Interviewer: The target is UPF0102 protein NOG11_13320, from Alphaproteobacteria.

Its sequence is: MPAPSRFARQKAEARGRLAELAAAWLLRLKGYRILAERFQAKGGEIDIVARKGGVLVFVEVKLRRDLETARLAVTDGNQRRIRSAADAWLARHERRADVPLRYDIAAVSPRGLRHIKDAFR

The starting minibinder is: DDDDEDLDEDDRERRRRKRRERARELIERLKERLKRAGGSPDSAEGAAFEEILDFLADLVLEFDEDDDDDDDEDFMSILELLELIAEYFERRQ

Designer: All structures and outcomes here are computed, so they are plausible estimates rather than measurements.

Interviewer: The first round mutates the binder with L59Y and D69F. Is that a better binder than the starting design, our baseline?

Designer: No, it is predicted to be poorer. Leu59 in helix 2 rests against the target's Ser109 and Pro110, while loop residue Asp69 forms a salt bridge with its Arg111. The variant has no reliable pose. Tyrosine may be too bulky, and phenylalanine gives up the charge, so either could be responsible.

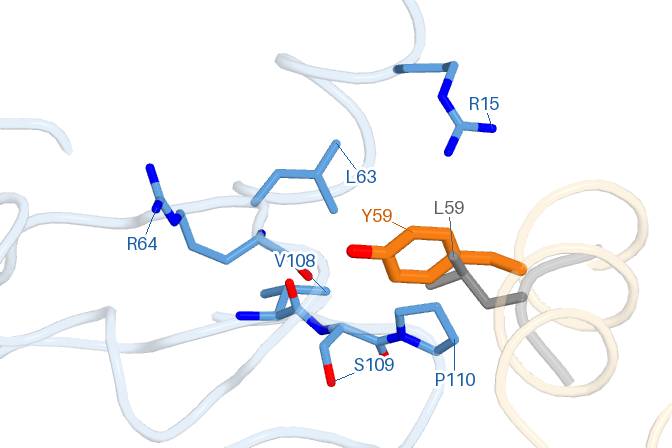
L59Y overlaid on the earlier pose, with the old side chain gray, the new one orange and target residues, including Ser109 and Pro110, blue. Only one of the repeated predictions is pictured each time, with dashes for its possible hydrogen bonds; the text goes by what most predictions agree on, which may be fewer bonds.

Interviewer: Does L59E alone enhance affinity over the baseline?

Designer: No, predicted affinity is diminished, and the binder's placement becomes uncertain. Leucine's nonpolar side chain suits the ring of target Pro110, whereas glutamate would probably have to shed water to sit there.

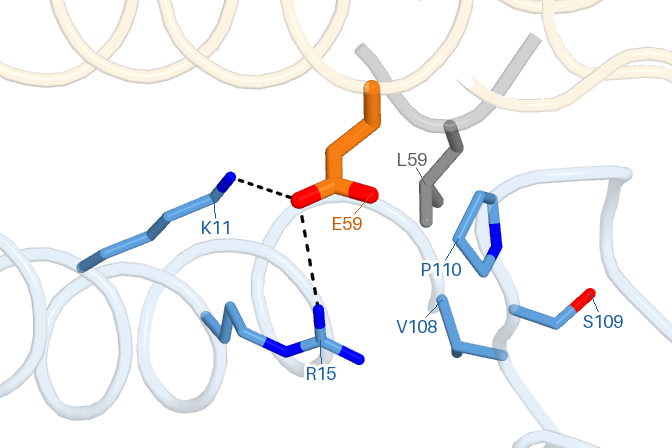
L59E beside target Val108, Ser109 and Pro110.

Interviewer: Would E62N with F89H compromise the binder's hold?

Designer: Yes, the modelled hold weakens. Glu62 in helix 2 only grazes target Arg15 and Pro110, while Phe89 in helix 3 lies against target Trp25. The more polar histidine may partner tryptophan less well, but with paired mutations and no dependable pose, that remains an inference.

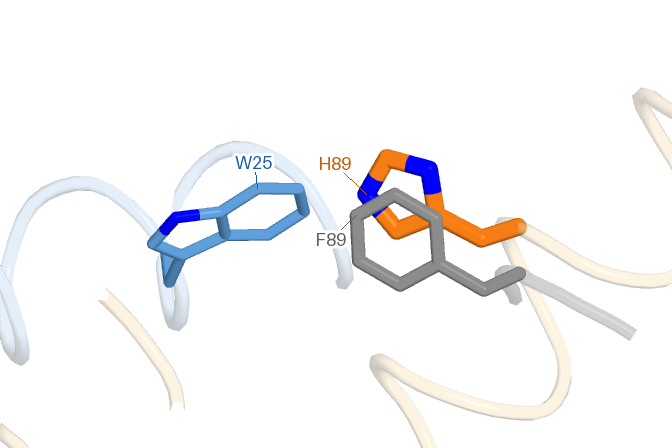
F89H beside target Trp25.

Interviewer: Any binding penalty from E51S with F75L?

Designer: Yes, a predicted penalty, and the pose is unclear. Glu51 in helix 2 forms a salt bridge with target Arg17 and touches Leu18. Loop residue Phe75 meets the target's Leu67, Arg111 and Gly112. Serine cannot supply the charge, and leucine may cover less surface than the ring.

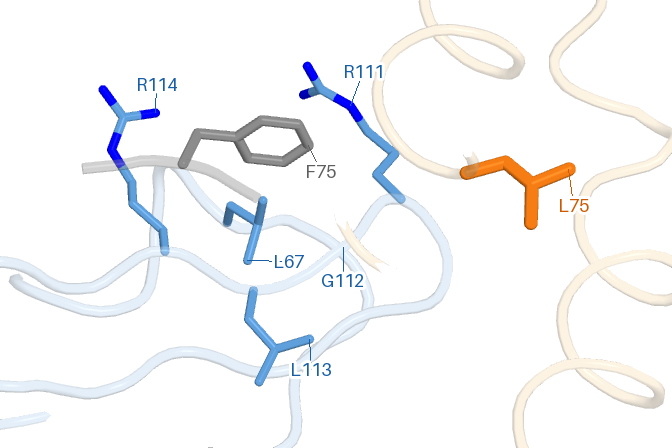
F75L overlaid on the earlier pose, near target Leu67, Arg111 and Gly112.

Interviewer: Do F49P and I85D cost us anything in binding?

Designer: Yes, a great deal of predicted binding is lost, along with any clear pose. Phe49 has no consistent target contact, but proline could disrupt helix 2 there. Ile85 in helix 3 leans on target Trp25, an unwelcoming neighbour for a charged aspartate.

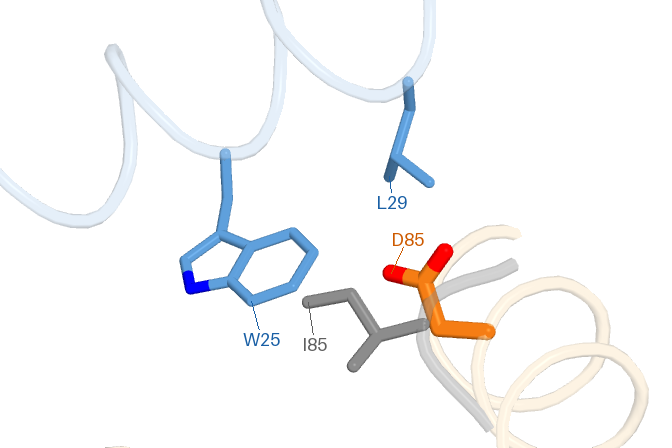
I85D overlaid on the earlier pose, near target Trp25 and Leu29.

Interviewer: Is the version with D69N and L81G a better binder?

Designer: No, it is predicted to be far poorer and cannot be placed reliably. Asparagine removes the charge that pairs Asp69 with target Arg111. Leu81 in helix 3 touches target Leu113, and glycine both deletes that side chain and tends to loosen helices. Either change could contribute.

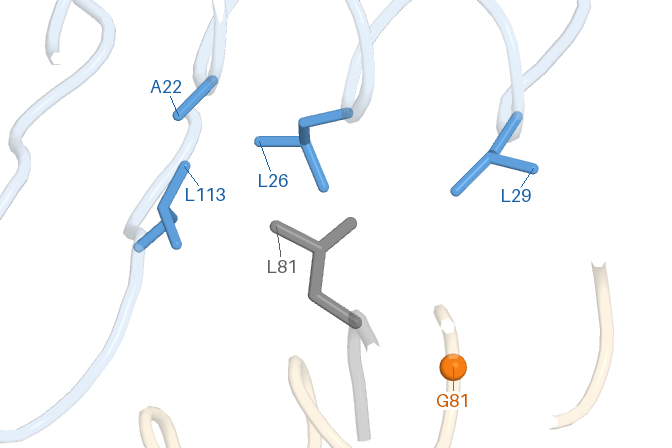
L81G overlaid on the earlier pose, near target Leu26 and Leu113.

Interviewer: Does L56H with M76F show enhanced affinity?

Designer: No, computed affinity is greatly diminished. Leu56 in helix 2 just brushes target Ala22. Loop residue Met76 contacts target Leu26 and makes a backbone hydrogen bond with target Leu113. A rigid ring might disturb that pairing, or histidine might suit its nonpolar surroundings poorly; there is no trustworthy pose to decide.

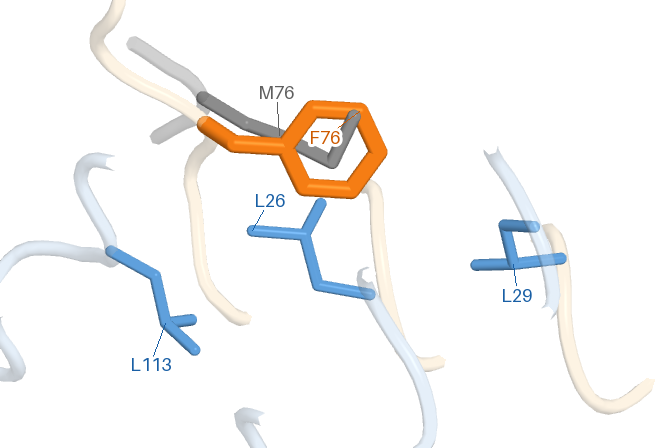
M76F near target Leu26, Leu29 and Leu113.

Interviewer: Would F55Q with D74T compromise the hold?

Designer: Yes, severely in the prediction, leaving the pose unresolved. Phe55 in helix 2 nestles among the target's Arg15, Leu18, Ala19, Leu63 and Val108, a largely nonpolar pocket that glutamine probably fills poorly. Loop residue Asp74 bonds to target His115 through the backbone. Threonine could keep that bond in principle, but may alter the loop's shape.

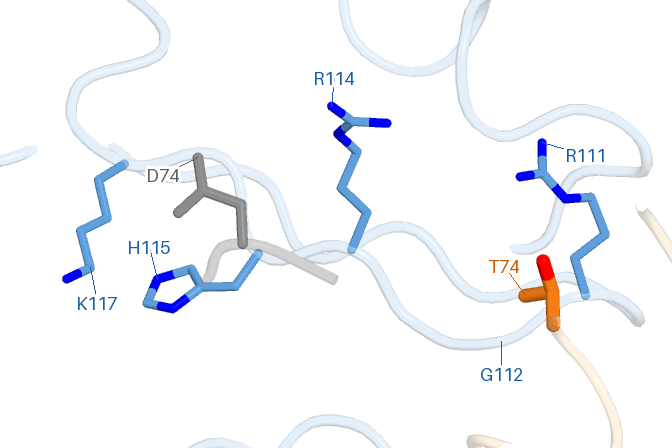
D74T overlaid on the earlier pose, near target Arg114 and His115.

Interviewer: Any penalty from L34V with M76I?

Designer: None; it's a predicted bonus, and this becomes the baseline. Position 34 in helix 1 has no regular target contact before or after. Ile76 keeps the contact with target Leu26 and the backbone bond to Leu113, and now also packs against Leu113. That may help, though the mutations aren't separated. Meanwhile, binder Glu51 loses touch with target Leu18, and binder Leu59 with target Ser109.

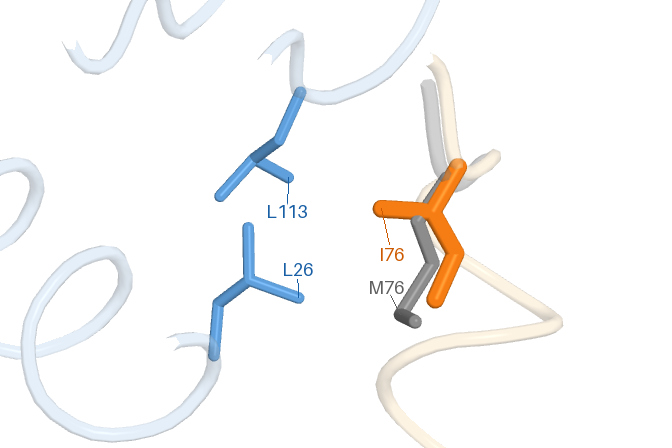
M76I beside target Leu26 and Leu113.

Interviewer: Does L84P cost us anything?

Designer: Yes, predicted binding falls sharply, with no settled pose. Leu84 only skims target Leu29 in this baseline, so that contact hardly explains the loss. More likely, proline distorts helix 3, because it lacks the backbone hydrogen needed for helical bonding.

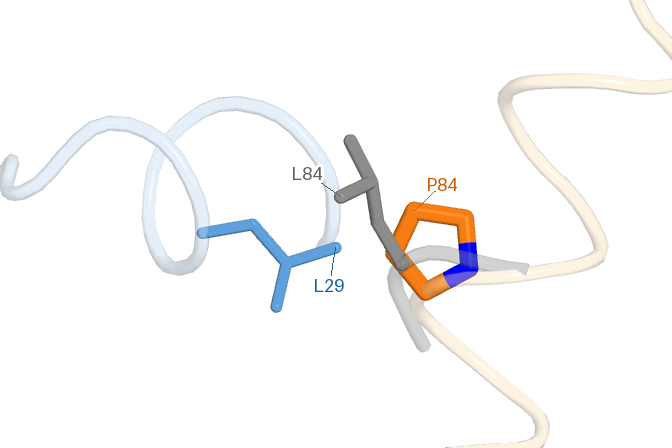
L84P beside target Leu29.

Interviewer: Is the I76L version a better binder than the baseline?

Designer: No, it is predicted to be far poorer. Ile76 fits against target Leu26 and Leu113, while the leucine variant has no convincing placement. These side chains are equal in size but branch differently, so shape probably matters. Unbranched methionine also fits here, perhaps through its flexibility.

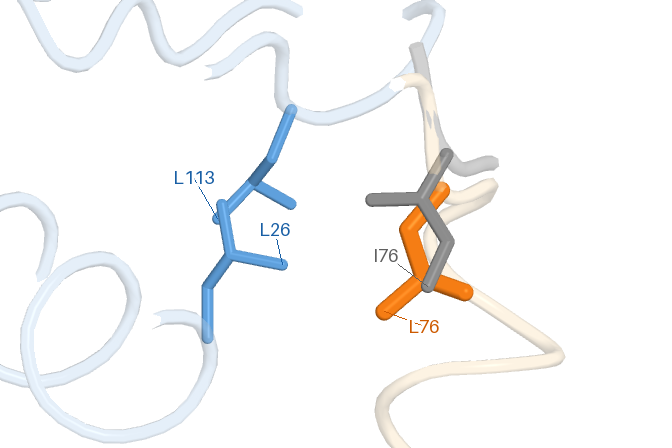
I76L beside target Leu26 and Leu113.

Interviewer: Does F49W with Y88I enhance affinity?

Designer: No, expected affinity is much diminished, and the pose is uncertain. Tyr88 in helix 3 covers target Trp25 and Leu29, which the shorter isoleucine may struggle to reach. Binder Phe49 still lacks a steady contact, but a bulkier tryptophan could upset the binder's own packing.

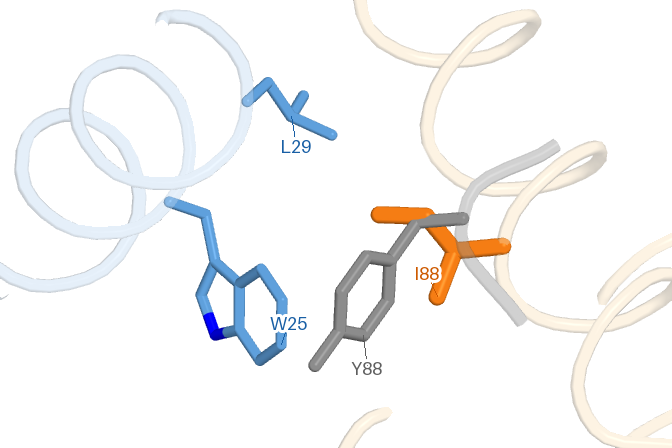
Y88I near target Trp25 and Leu29.

Interviewer: Would D72S with D74N compromise the hold?

Designer: Yes, the modelled hold loosens. In the binder's loop, Ser72 loses the salt bridge that Asp72 makes with target Arg114. Asn74 retains the backbone bond to target His115 but no longer packs against it. Both mutations remove negative charge near an arginine, which plausibly reduces attraction.

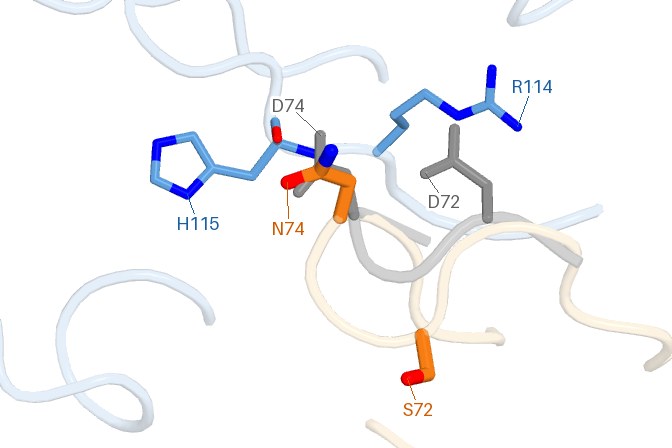
D72S and D74N near target Arg114 and His115.

Interviewer: Any binding penalty from L81F?

Designer: None predicted, and no bonus either, so the baseline keeps Leu81. Leucine touches target Leu26 and Leu113; phenylalanine also reaches Ala22, Trp25 and Leu29. However, binder Ile76 loses its contact with target Leu26, so the ring may gain ground at a neighbour's expense.

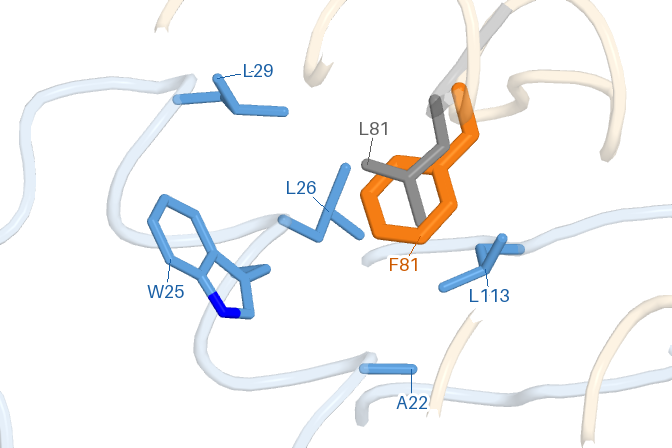
L81F among target Ala22, Trp25, Leu26, Leu29 and Leu113.

Interviewer: Do F75I and I76L together cost us anything?

Designer: Yes, there is a large computed loss and no reliable pose. These loop positions normally contact the target's Leu67, Arg111, Gly112, Leu26 and Leu113. Since I76L alone is already very damaging, this round says little about isoleucine at 75.

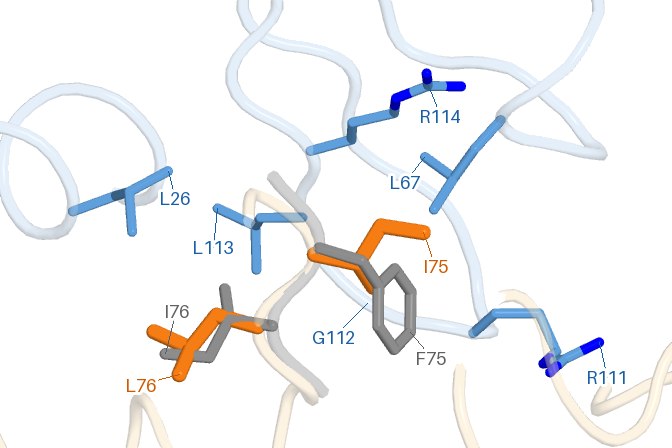
F75I and I76L near target Leu26, Leu67, Arg111 and Leu113.

Interviewer: Does E62S with F75L make a better binder?

Designer: No, a far poorer one is predicted, with its placement unclear. In this baseline Glu62 forms a salt bridge with target Arg15, which serine cannot keep. Binder Phe75 again loses its ring beside target Leu67 and Arg111. Both rounds containing F75L suffer, but each also removes a salt bridge, so the blame stays uncertain.

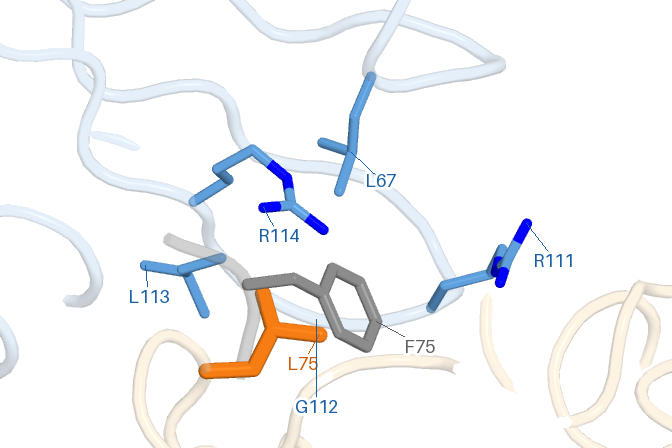
F75L near target Leu67, Arg111 and Gly112.

Interviewer: Does I52L show enhanced affinity?

Designer: Yes, predicted affinity is enhanced, and the mutation joins the baseline. In helix 2, Leu52 meets the same target residues as isoleucine: Leu21, Ala22 and Trp25. Further along, binder Leu59 regains target Ser109 and binder Glu62 settles against target Pro110. The different branching may let the helix seat more snugly.

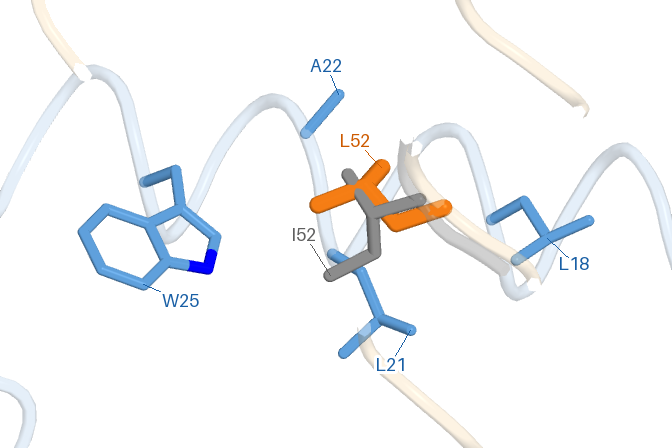
I52L among target Leu18, Leu21, Ala22 and Trp25.

Interviewer: Would G38P with I85M compromise the hold?

Designer: Unlikely; the hold is predicted to tighten, so both carry forward. Loop position 38 makes no lasting target contact either way. Met85 lies on target Trp25 as isoleucine does, and binder Leu81 loses contact with target Leu113. The contacts don't explain the gain. Proline might stiffen the loop, or methionine might adapt better to the tryptophan.

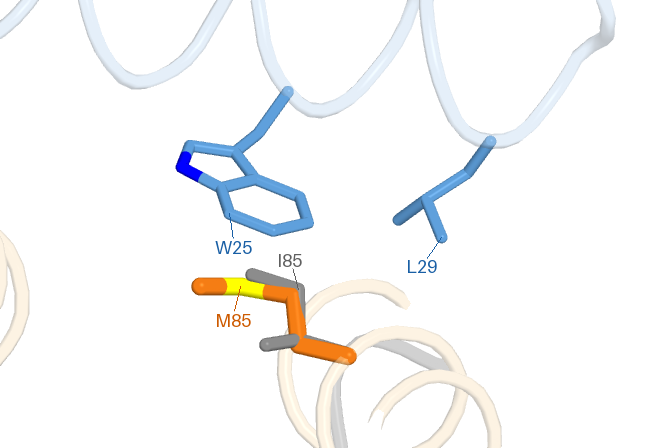
I85M near target Trp25 and Leu29.

Interviewer: Any penalty from R15G in the binder?

Designer: None is predicted, nor any bonus, so the baseline stands. Neither arginine nor glycine at this helix 1 position engages the target consistently, which fits the neutral result.

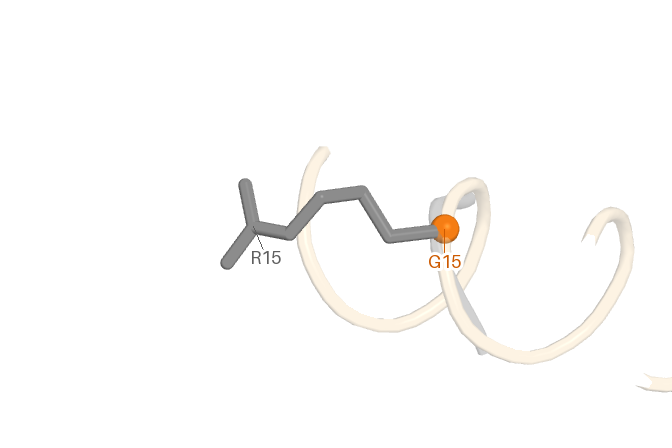
R15G in the binder, with no target residue close enough to be drawn.

Interviewer: Which design is best overall?

Designer: The one carrying L34V, G38P, I52L, M76I and I85M. It is predicted to bind far better than the start, with a confidently modelled interface.

Its sequence is: DDDDEDLDEDDRERRRRKRRERARELIERLKERVKRAPGSPDSAEGAAFEELLDFLADLVLEFDEDDDDDDDEDFISILELLELMAEYFERRQ

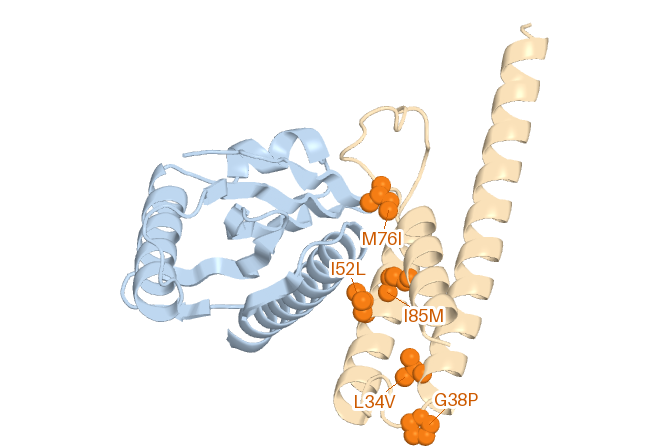
The whole final complex, with the target pale blue, the binder pale orange and side chains that differ from the start as orange spheres.

Interviewer: So what does this target want from a binder?

Designer: The predictions favor nonpolar coverage of the target helix running through Leu18 to Leu29. The binder's helix 2 supplies Leu52 and the aromatic Phe55, while helix 3 places Leu81 and Leu84 on target Leu26 and Leu29. Target Trp25 is surrounded by binder Phe49, Leu52, Met85, Tyr88 and Phe89.

They also favor hydrophobic side chains along the target's Ser109 to Leu113, provided by binder Leu59, Phe63, Phe75, Ile76 and Ile78. The backbones of binder Asp74 and Ile76 pair with target His115 and Leu113. Around this, the binder's acidic Glu51, Glu62 and Asp72 meet target Arg17, Arg15 and Arg114.

The clearest things to avoid are glutamate at 59, proline at 84 and leucine at 76. Paired mutations also caution against making the nonpolar contacts polar, trimming aromatic rings or removing the acidic partners. Extra contacts alone don't ensure better predicted binding, and shape matters: leucine is favored over isoleucine at 52, and the reverse at 76.